Engineer: The binder covers a patch of helix and loop on a flavodoxin-like protein from an unclassified Veillonella.

The target's sequence is: MKNILIVTGHTHEENSVANKEILALLKEKYPKAEFDRLEVLYGDYKINVEAEREKLLWADTIVIQSPLFWYSLTSLIMRWFEEVFTYGWAYGADTYAVAGKDMVVGLTAACGNDEYALHGDKGITIDEIFKTCEATCKFCKMNFKGGVFTGNMLYTGEDVQLQVIHRQAKEHCDQLVQYIDA

The starting minibinder, 71 residues long, is: QTAKEFAEEQAKKMFKEGMEGNSIEKLAEDVTEVFLELKEKEGVELSEEEKENALLDIVKIISKLKYELSQ

In silico complex, binder last:
Amino acid sequence: MKNILIVTGHTHEENSVANKEILALLKEKYPKAEFDRLEVLYGDYKINVEAEREKLLWADTIVIQSPLFWYSLTSLIMRWFEEVFTYGWAYGADTYAVAGKDMVVGLTAACGNDEYALHGDKGITIDEIFKTCEATCKFCKMNFKGGVFTGNMLYTGEDVQLQVIHRQAKEHCDQLVQYIDA
Amino acid sequence: QTAKEFAEEQAKKMFKEGMEGNSIEKLAEDVTEVFLELKEKEGVELSEEEKENALLDIVKIISKLKYELSQ
Repeated sequence: MKNILIVTGHTHEENSVANKEILALLKEKYPKAEFDRLEVLYGDYKINVEAEREKLLWADTIVIQSPLFWYSLTSLIMRWFEEVFTYGWAYGADTYAVAGKDMVVGLTAACGNDEYALHGDKGITIDEIFKTCEATCKFCKMNFKGGVFTGNMLYTGEDVQLQVIHRQAKEHCDQLVQYIDA
Repeated sequence: QTAKEFAEEQAKKMFKEGMEGNSIEKLAEDVTEVFLELKEKEGVELSEEEKENALLDIVKIISKLKYELSQ
């Protein structure tokens, strides 16, 4: 039985429709998963390092679900890495406290999927963005199982858009499940 | 021609004609109606699921294009 920790850090509530849908689907699929909602716990960005390390030590699989902001995870999730995954705990001094654990990353964006394709308007591919996650895992001796990116998660207030978001969230979650269960 | 390709062509025409103020729902319904009429004339029969998927693909494209116009 895998201990699954699902980490979120959505910094803008109004843009959270897609991520909320994905989290609801993950909770249905993994009712024993622990949800580490950094945006609820640390709105002031004051991370409780000891508490977060206790969750990470408990986990076999860490799932990060985030919108794609400025070619990366949210600032709050990046602050969590910065404060928690420090020298002498996550790496260095012969200490690799999260070694052997799996990581899966889900990313959502309002813009179209083609903007992160080869020669797309963003100037970087989604695979290149996921390589930063893979590099982080390698550095901490974790296993990066894979990443799932879903664009076109745009909501501007019309109910018909929610039908699109729901269909895409189901597809996104199914792909995350493949990496989690692999 | 896919629903996605058709939606891009029709939405651009509609926006040139000043229809950008209509809701995404109204624009998507209008484009979908024309798409389905063309498929009927081509003798292509679509299931109800295929029609719904076409509508959602068209909504996705129109949402993107309308958002881009507002920037």

What does that surface offer?

Analyst: The target's Leu154, Val160 and Val164 provide hydrophobic surface among polar residues, including Glu158, Gln161 and Arg167. The binder meets them with its third helix and the start of its second. All structures and outcomes here are computed, not measured. Each variant is built on and compared with the reference, the best design so far.

Engineer: Should I expect V59W to boost binding?

Analyst: No, expect a steep decline. The binder's Val59 nestles against the target's Val160 and Val164, probably leaving too little room for tryptophan. The variant has no reliable pose.

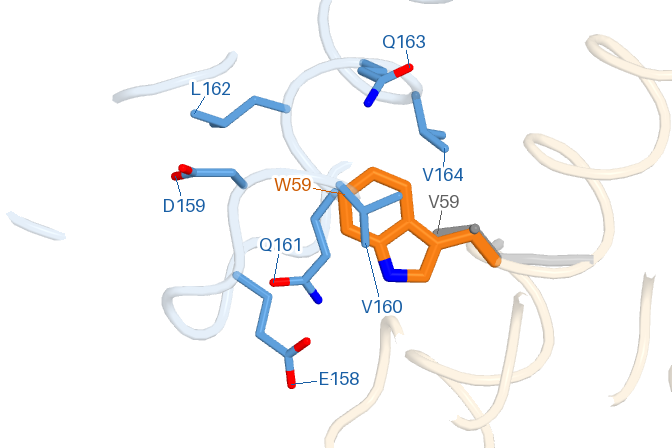
V59W overlaid on the reference pose near target Val160 and Val164, with the old side chain gray, the new one orange and target residues blue. These views use one predicted model apiece and draw its polar contacts as dashes; the text counts only contacts that most of the models share.

Engineer: Briefly, what does L56H+V59Y+K66N+Y67M do to binding?

Analyst: It greatly impairs predicted binding. In the reference, binder Leu56 lies against target Gln163, Val164 and Arg167, and binder Tyr67 against target Leu154, while binder Lys66 only grazes the surface. Disturbing this packing while enlarging Val59 may spoil the fit, but no dependable pose emerges, and no single mutation can be blamed.

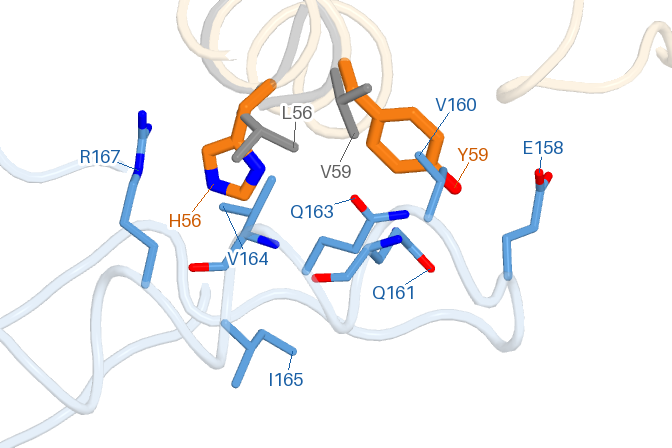
V59Y and L56H overlaid on the reference pose near target Val160, Val164 and Arg167.

Engineer: Does S63V sacrifice binding strength?

Analyst: Yes, much of the predicted strength is sacrificed. Binder Ser63 hydrogen-bonds to target Gln161. Valine is bulkier and has no hydroxyl, which may explain why the variant finds no convincing placement.

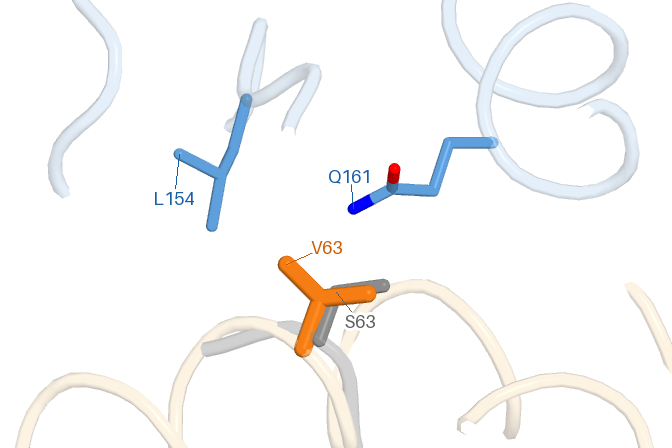
S63V overlaid on the reference pose near target Leu154 and Gln161.

Engineer: Any binding penalty from L55Y?

Analyst: None; it's a predicted bonus. Leu55, on the binder's third helix, makes no lasting target contact, whereas tyrosine rests against target Val160. The longer side chain seems to extend the hydrophobic contact. This variant becomes the reference.

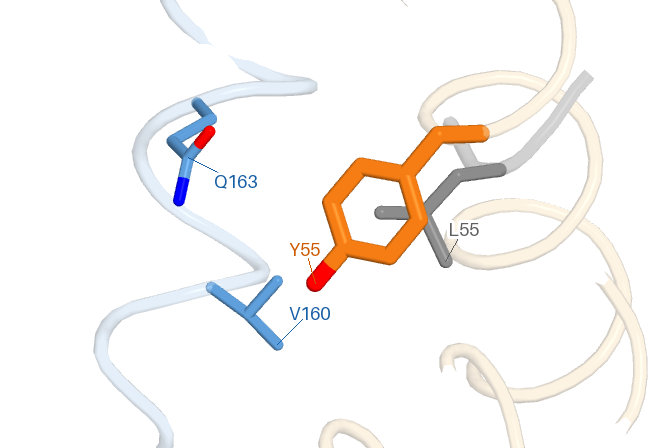
L55Y beside target Val160 and Gln163.

Engineer: Tell me whether V59Y raises, lowers or preserves binding.

Analyst: It lowers predicted binding, and the binder sits differently. Its residue 59 leaves target Val160 and Val164 to hydrogen-bond with the target backbone at Phe35 and Arg37 and lie against Arg37, Val40 and Leu41. The move suggests that the ring doesn't fit the original site.

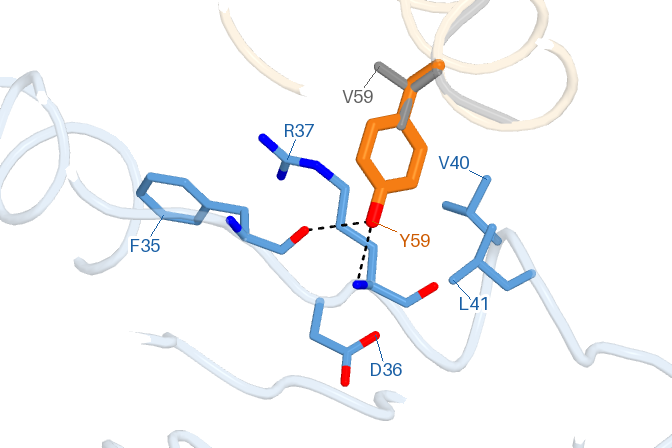
V59Y near target Phe35, Arg37, Val40 and Leu41, with the old binder overlaid on the new pose.

Engineer: Should I expect I24F+E25D+V59I+Y67H to boost binding?

Analyst: No, expect a large decline. In the reference, the backbones of binder Ile24 and Glu25 hydrogen-bond to target Glu158, binder Val59 meets the valine pair, and binder Tyr67 covers target Leu154 and Thr156. The variant has no trustworthy pose, and the mutations' effects can't be separated.

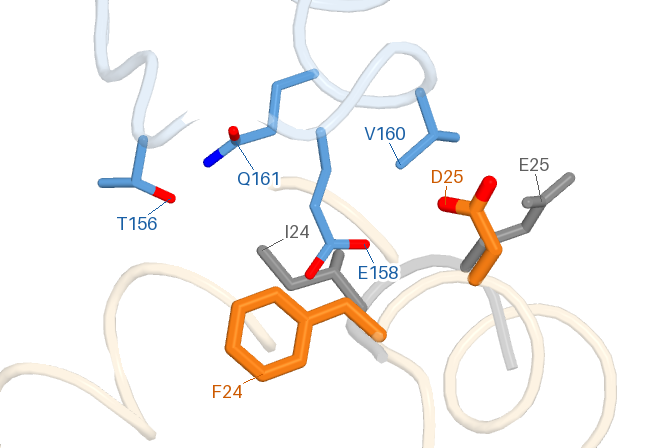
I24F and E25D overlaid on the reference pose near target Glu158, Val160 and Gln161.

Engineer: Briefly, K60E and binding?

Analyst: It improves predicted binding. Binder Lys60 touches target Asn152 and Val164 but puts a positive charge near target Arg167. Glutamate keeps that packing, forms a salt bridge with Arg167 and hydrogen-bonds to target Asn152 and Gln168. Relief of the repulsion, the new bonds or both could be responsible. K60E joins L55Y in the reference.

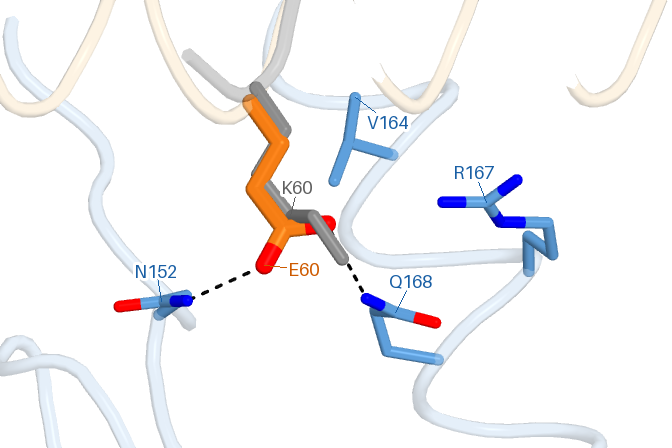
K60E among target Asn152, Val164, Arg167 and Gln168.

Engineer: Does I24F alone sacrifice binding strength?

Analyst: Yes, the predicted sacrifice is large. Like binder Ile24, phenylalanine touches target Glu158 and Val160, but it loses the backbone hydrogen bond to Glu158 and the packing against Gln161. Binder Ser63 gains a hydrogen bond to Gln161, but binder Lys66 loses its salt bridge to Glu158, and binder Tyr67 leaves target Thr156. The ring probably unsettles the fit along this loop.

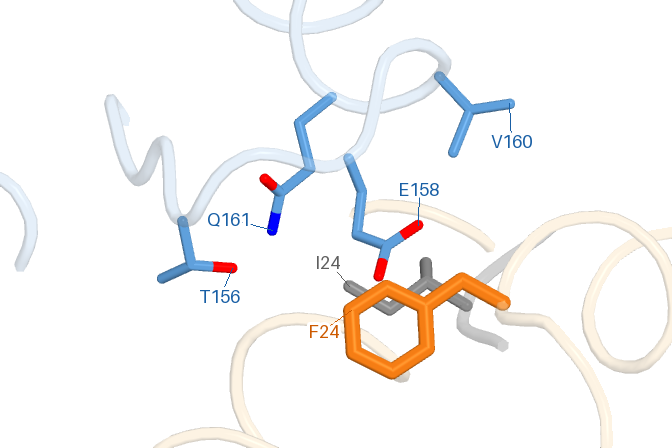
I24F beside target Thr156, Glu158, Val160 and Gln161.

Engineer: Any binding penalty from S23A?

Analyst: Yes, a penalty is predicted. Either residue in this binder loop only brushes target Glu158, so the contacts don't explain it. Serine often caps the start of a helix and might steady the binder's second helix here.

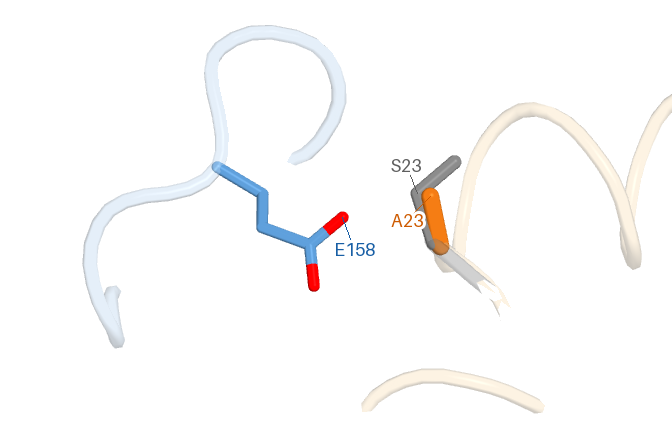
S23A beside target Glu158.

Engineer: Does I24A+Y55F+L56I+D57E raise, lower or preserve binding?

Analyst: It sharply lowers predicted binding, leaving no credible pose. Alanine removes most of binder Ile24's packing surface, isoleucine reshapes Leu56, and glutamate lengthens Asp57, the salt-bridge partner of target Arg167. Binder Tyr55 also loses its hydroxyl. Which change matters most is unresolved.

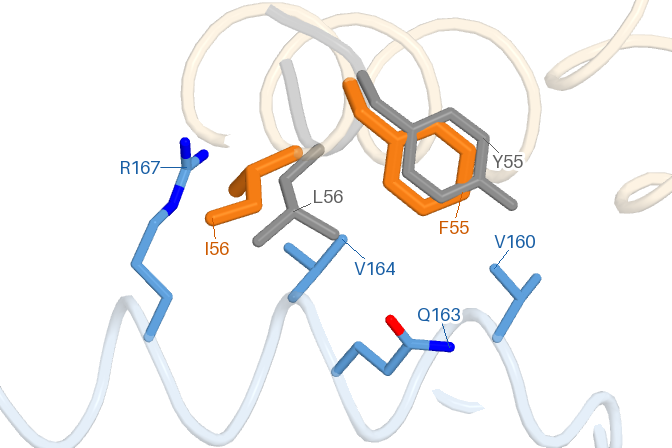
L56I and Y55F overlaid on the reference pose near target Val160, Val164 and Arg167.

Engineer: Should I expect I24K+L56Y+E60I+K64A to boost binding?

Analyst: No, expect a severe decline, with no clear docking position. The binder's Ile24 and Leu56 packing sites receive a charge and a ring, respectively. The mutations also remove the charges that pair binder Glu60 with target Arg167 and binder Lys64 with target Asp114. The loss can't be assigned to any one of them.

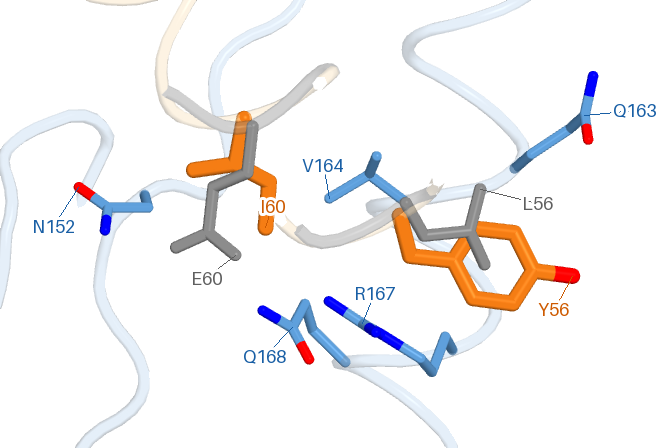
E60I and L56Y overlaid on the reference pose near target Asn152, Val164 and Arg167.

Engineer: Briefly, what about V59Y with Glu60 now in the binder?

Analyst: It badly impairs predicted binding, and this time no pose is reliable. Tyrosine again appears too large for valine's place against target Val160 and Val164.

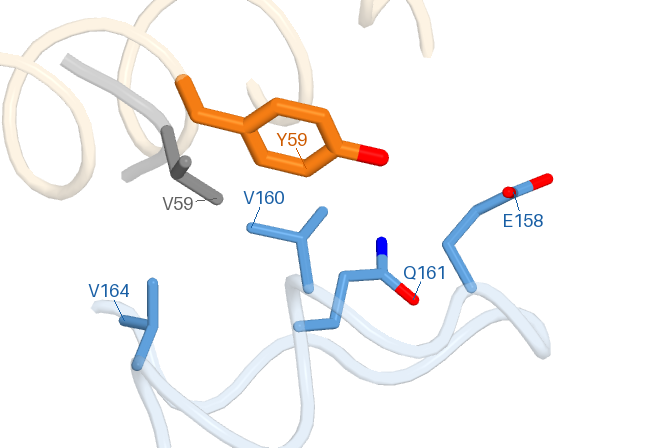
V59Y with target Val160, Gln161 and Val164.

Engineer: Does S23N+E25M+Y55L+Y67F sacrifice binding strength?

Analyst: Yes, a great deal in the prediction, and the binder's placement becomes uncertain. In the reference, binder Glu25 and Tyr55 touch target Val160, and binder Tyr67 meets target Leu154 and Thr156. Undoing L55Y and replacing binder Ser23 are plausible contributors, given the single mutations at those positions, but neither is isolated here.

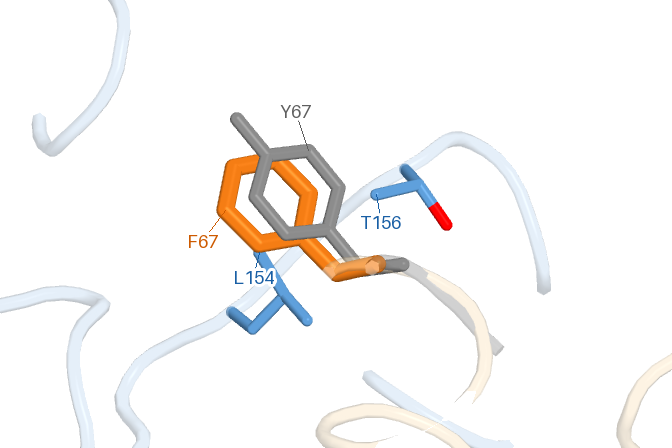
Y67F with target Leu154 and Thr156.

Engineer: Any binding penalty from F15L+K26E+Y55F+E60I?

Analyst: None; the prediction is a bonus, and all four mutations enter the reference. Binder positions 15 and 26, on the first and second helices, make no lasting target contact before or after. Binder Phe55 still touches target Val160. Binder Ile60 gives up glutamate's polar bonds but stays against target Asn152 and Val164, so packing without a positive charge may suffice. Elsewhere, binder Ser63 gains a hydrogen bond to target Gln161, while binder Lys66 loses its salt bridge to target Glu158 and binder Tyr67 parts from target Thr156. The credit belongs to the combination.

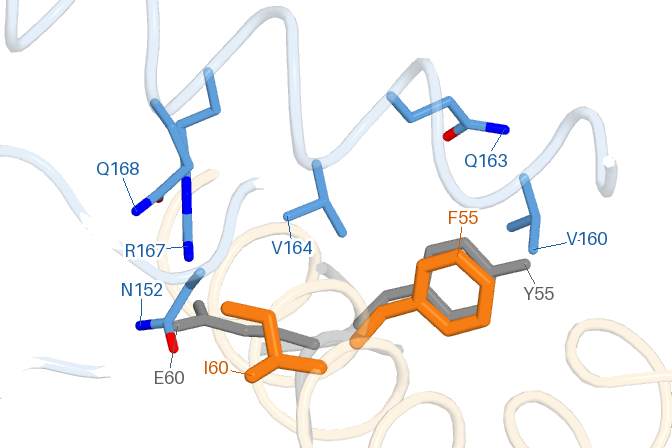
E60I and Y55F beside target Asn152, Val160, Val164 and Arg167.

Engineer: Tell me whether F55Y raises, lowers or preserves binding.

Analyst: It roughly preserves predicted binding. Both rings lie against target Val160, so the hydroxyl seems to matter little. The reference keeps Phe55.

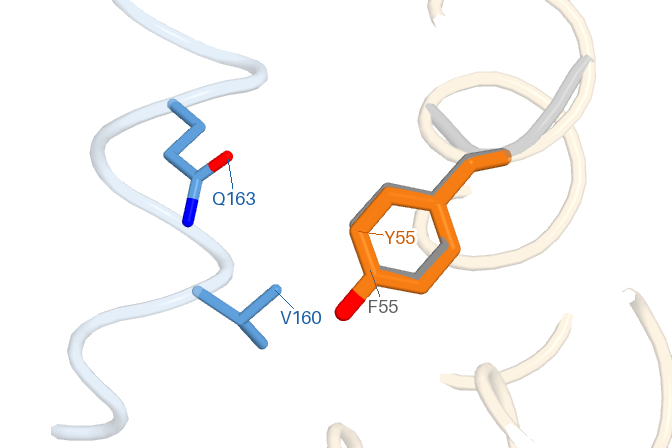
F55Y beside target Val160 and Gln163.

Engineer: Should I expect I24F+E48K+N53I+L56F to boost binding?

Analyst: No, expect a large decline. The binder shifts, and its positions 24, 53 and 56 lose their steady contacts, including Asn53's hydrogen bonds to target Arg167. Its position 48 has none either way. Binder Phe55 also separates from target Val160, and binder Asp57 from Arg167. I24F is unfavorable alone and probably contributes, though the others may too.

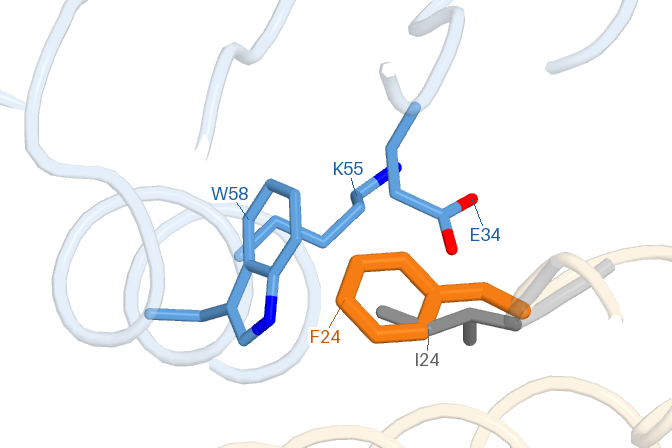
I24F with target Glu34, Lys55 and Trp58, the old binder overlaid on the new pose.

Engineer: Which design comes out best overall?

Analyst: The one carrying F15L+K26E+L55F+K60I relative to the start. It is predicted to bind far better than the starting design.

Its sequence is: QTAKEFAEEQAKKMLKEGMEGNSIEELAEDVTEVFLELKEKEGVELSEEEKENAFLDIVIIISKLKYELSQ

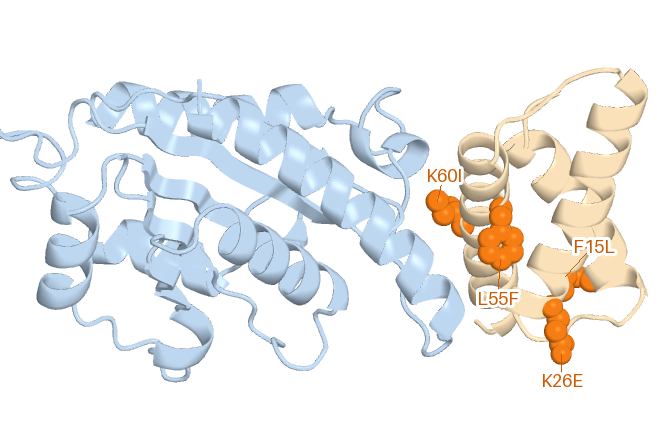
The final complex, with the target pale blue, the binder pale orange and side chains that differ from the start as orange spheres.

Engineer: So what does this target want from a binder?

Analyst: The predictions favor closely fitted hydrophobic side chains around target Val160 and Val164: the binder's Ile24, Leu56 and compact Val59, plus phenylalanine or tyrosine at 55. Binder Tyr67 extends the packing to target Leu154.

For polar contacts, the favored design keeps binder Ser63 facing target Gln161, and binder Asn53 and Asp57 facing target Arg167. At binder position 60, near that arginine, glutamate is favored over lysine, and isoleucine serves in the best combination. The changes to avoid in the binder are aromatic rings at 24 or 59, valine at 63, alanine at 23 and a return to positive charge at 60.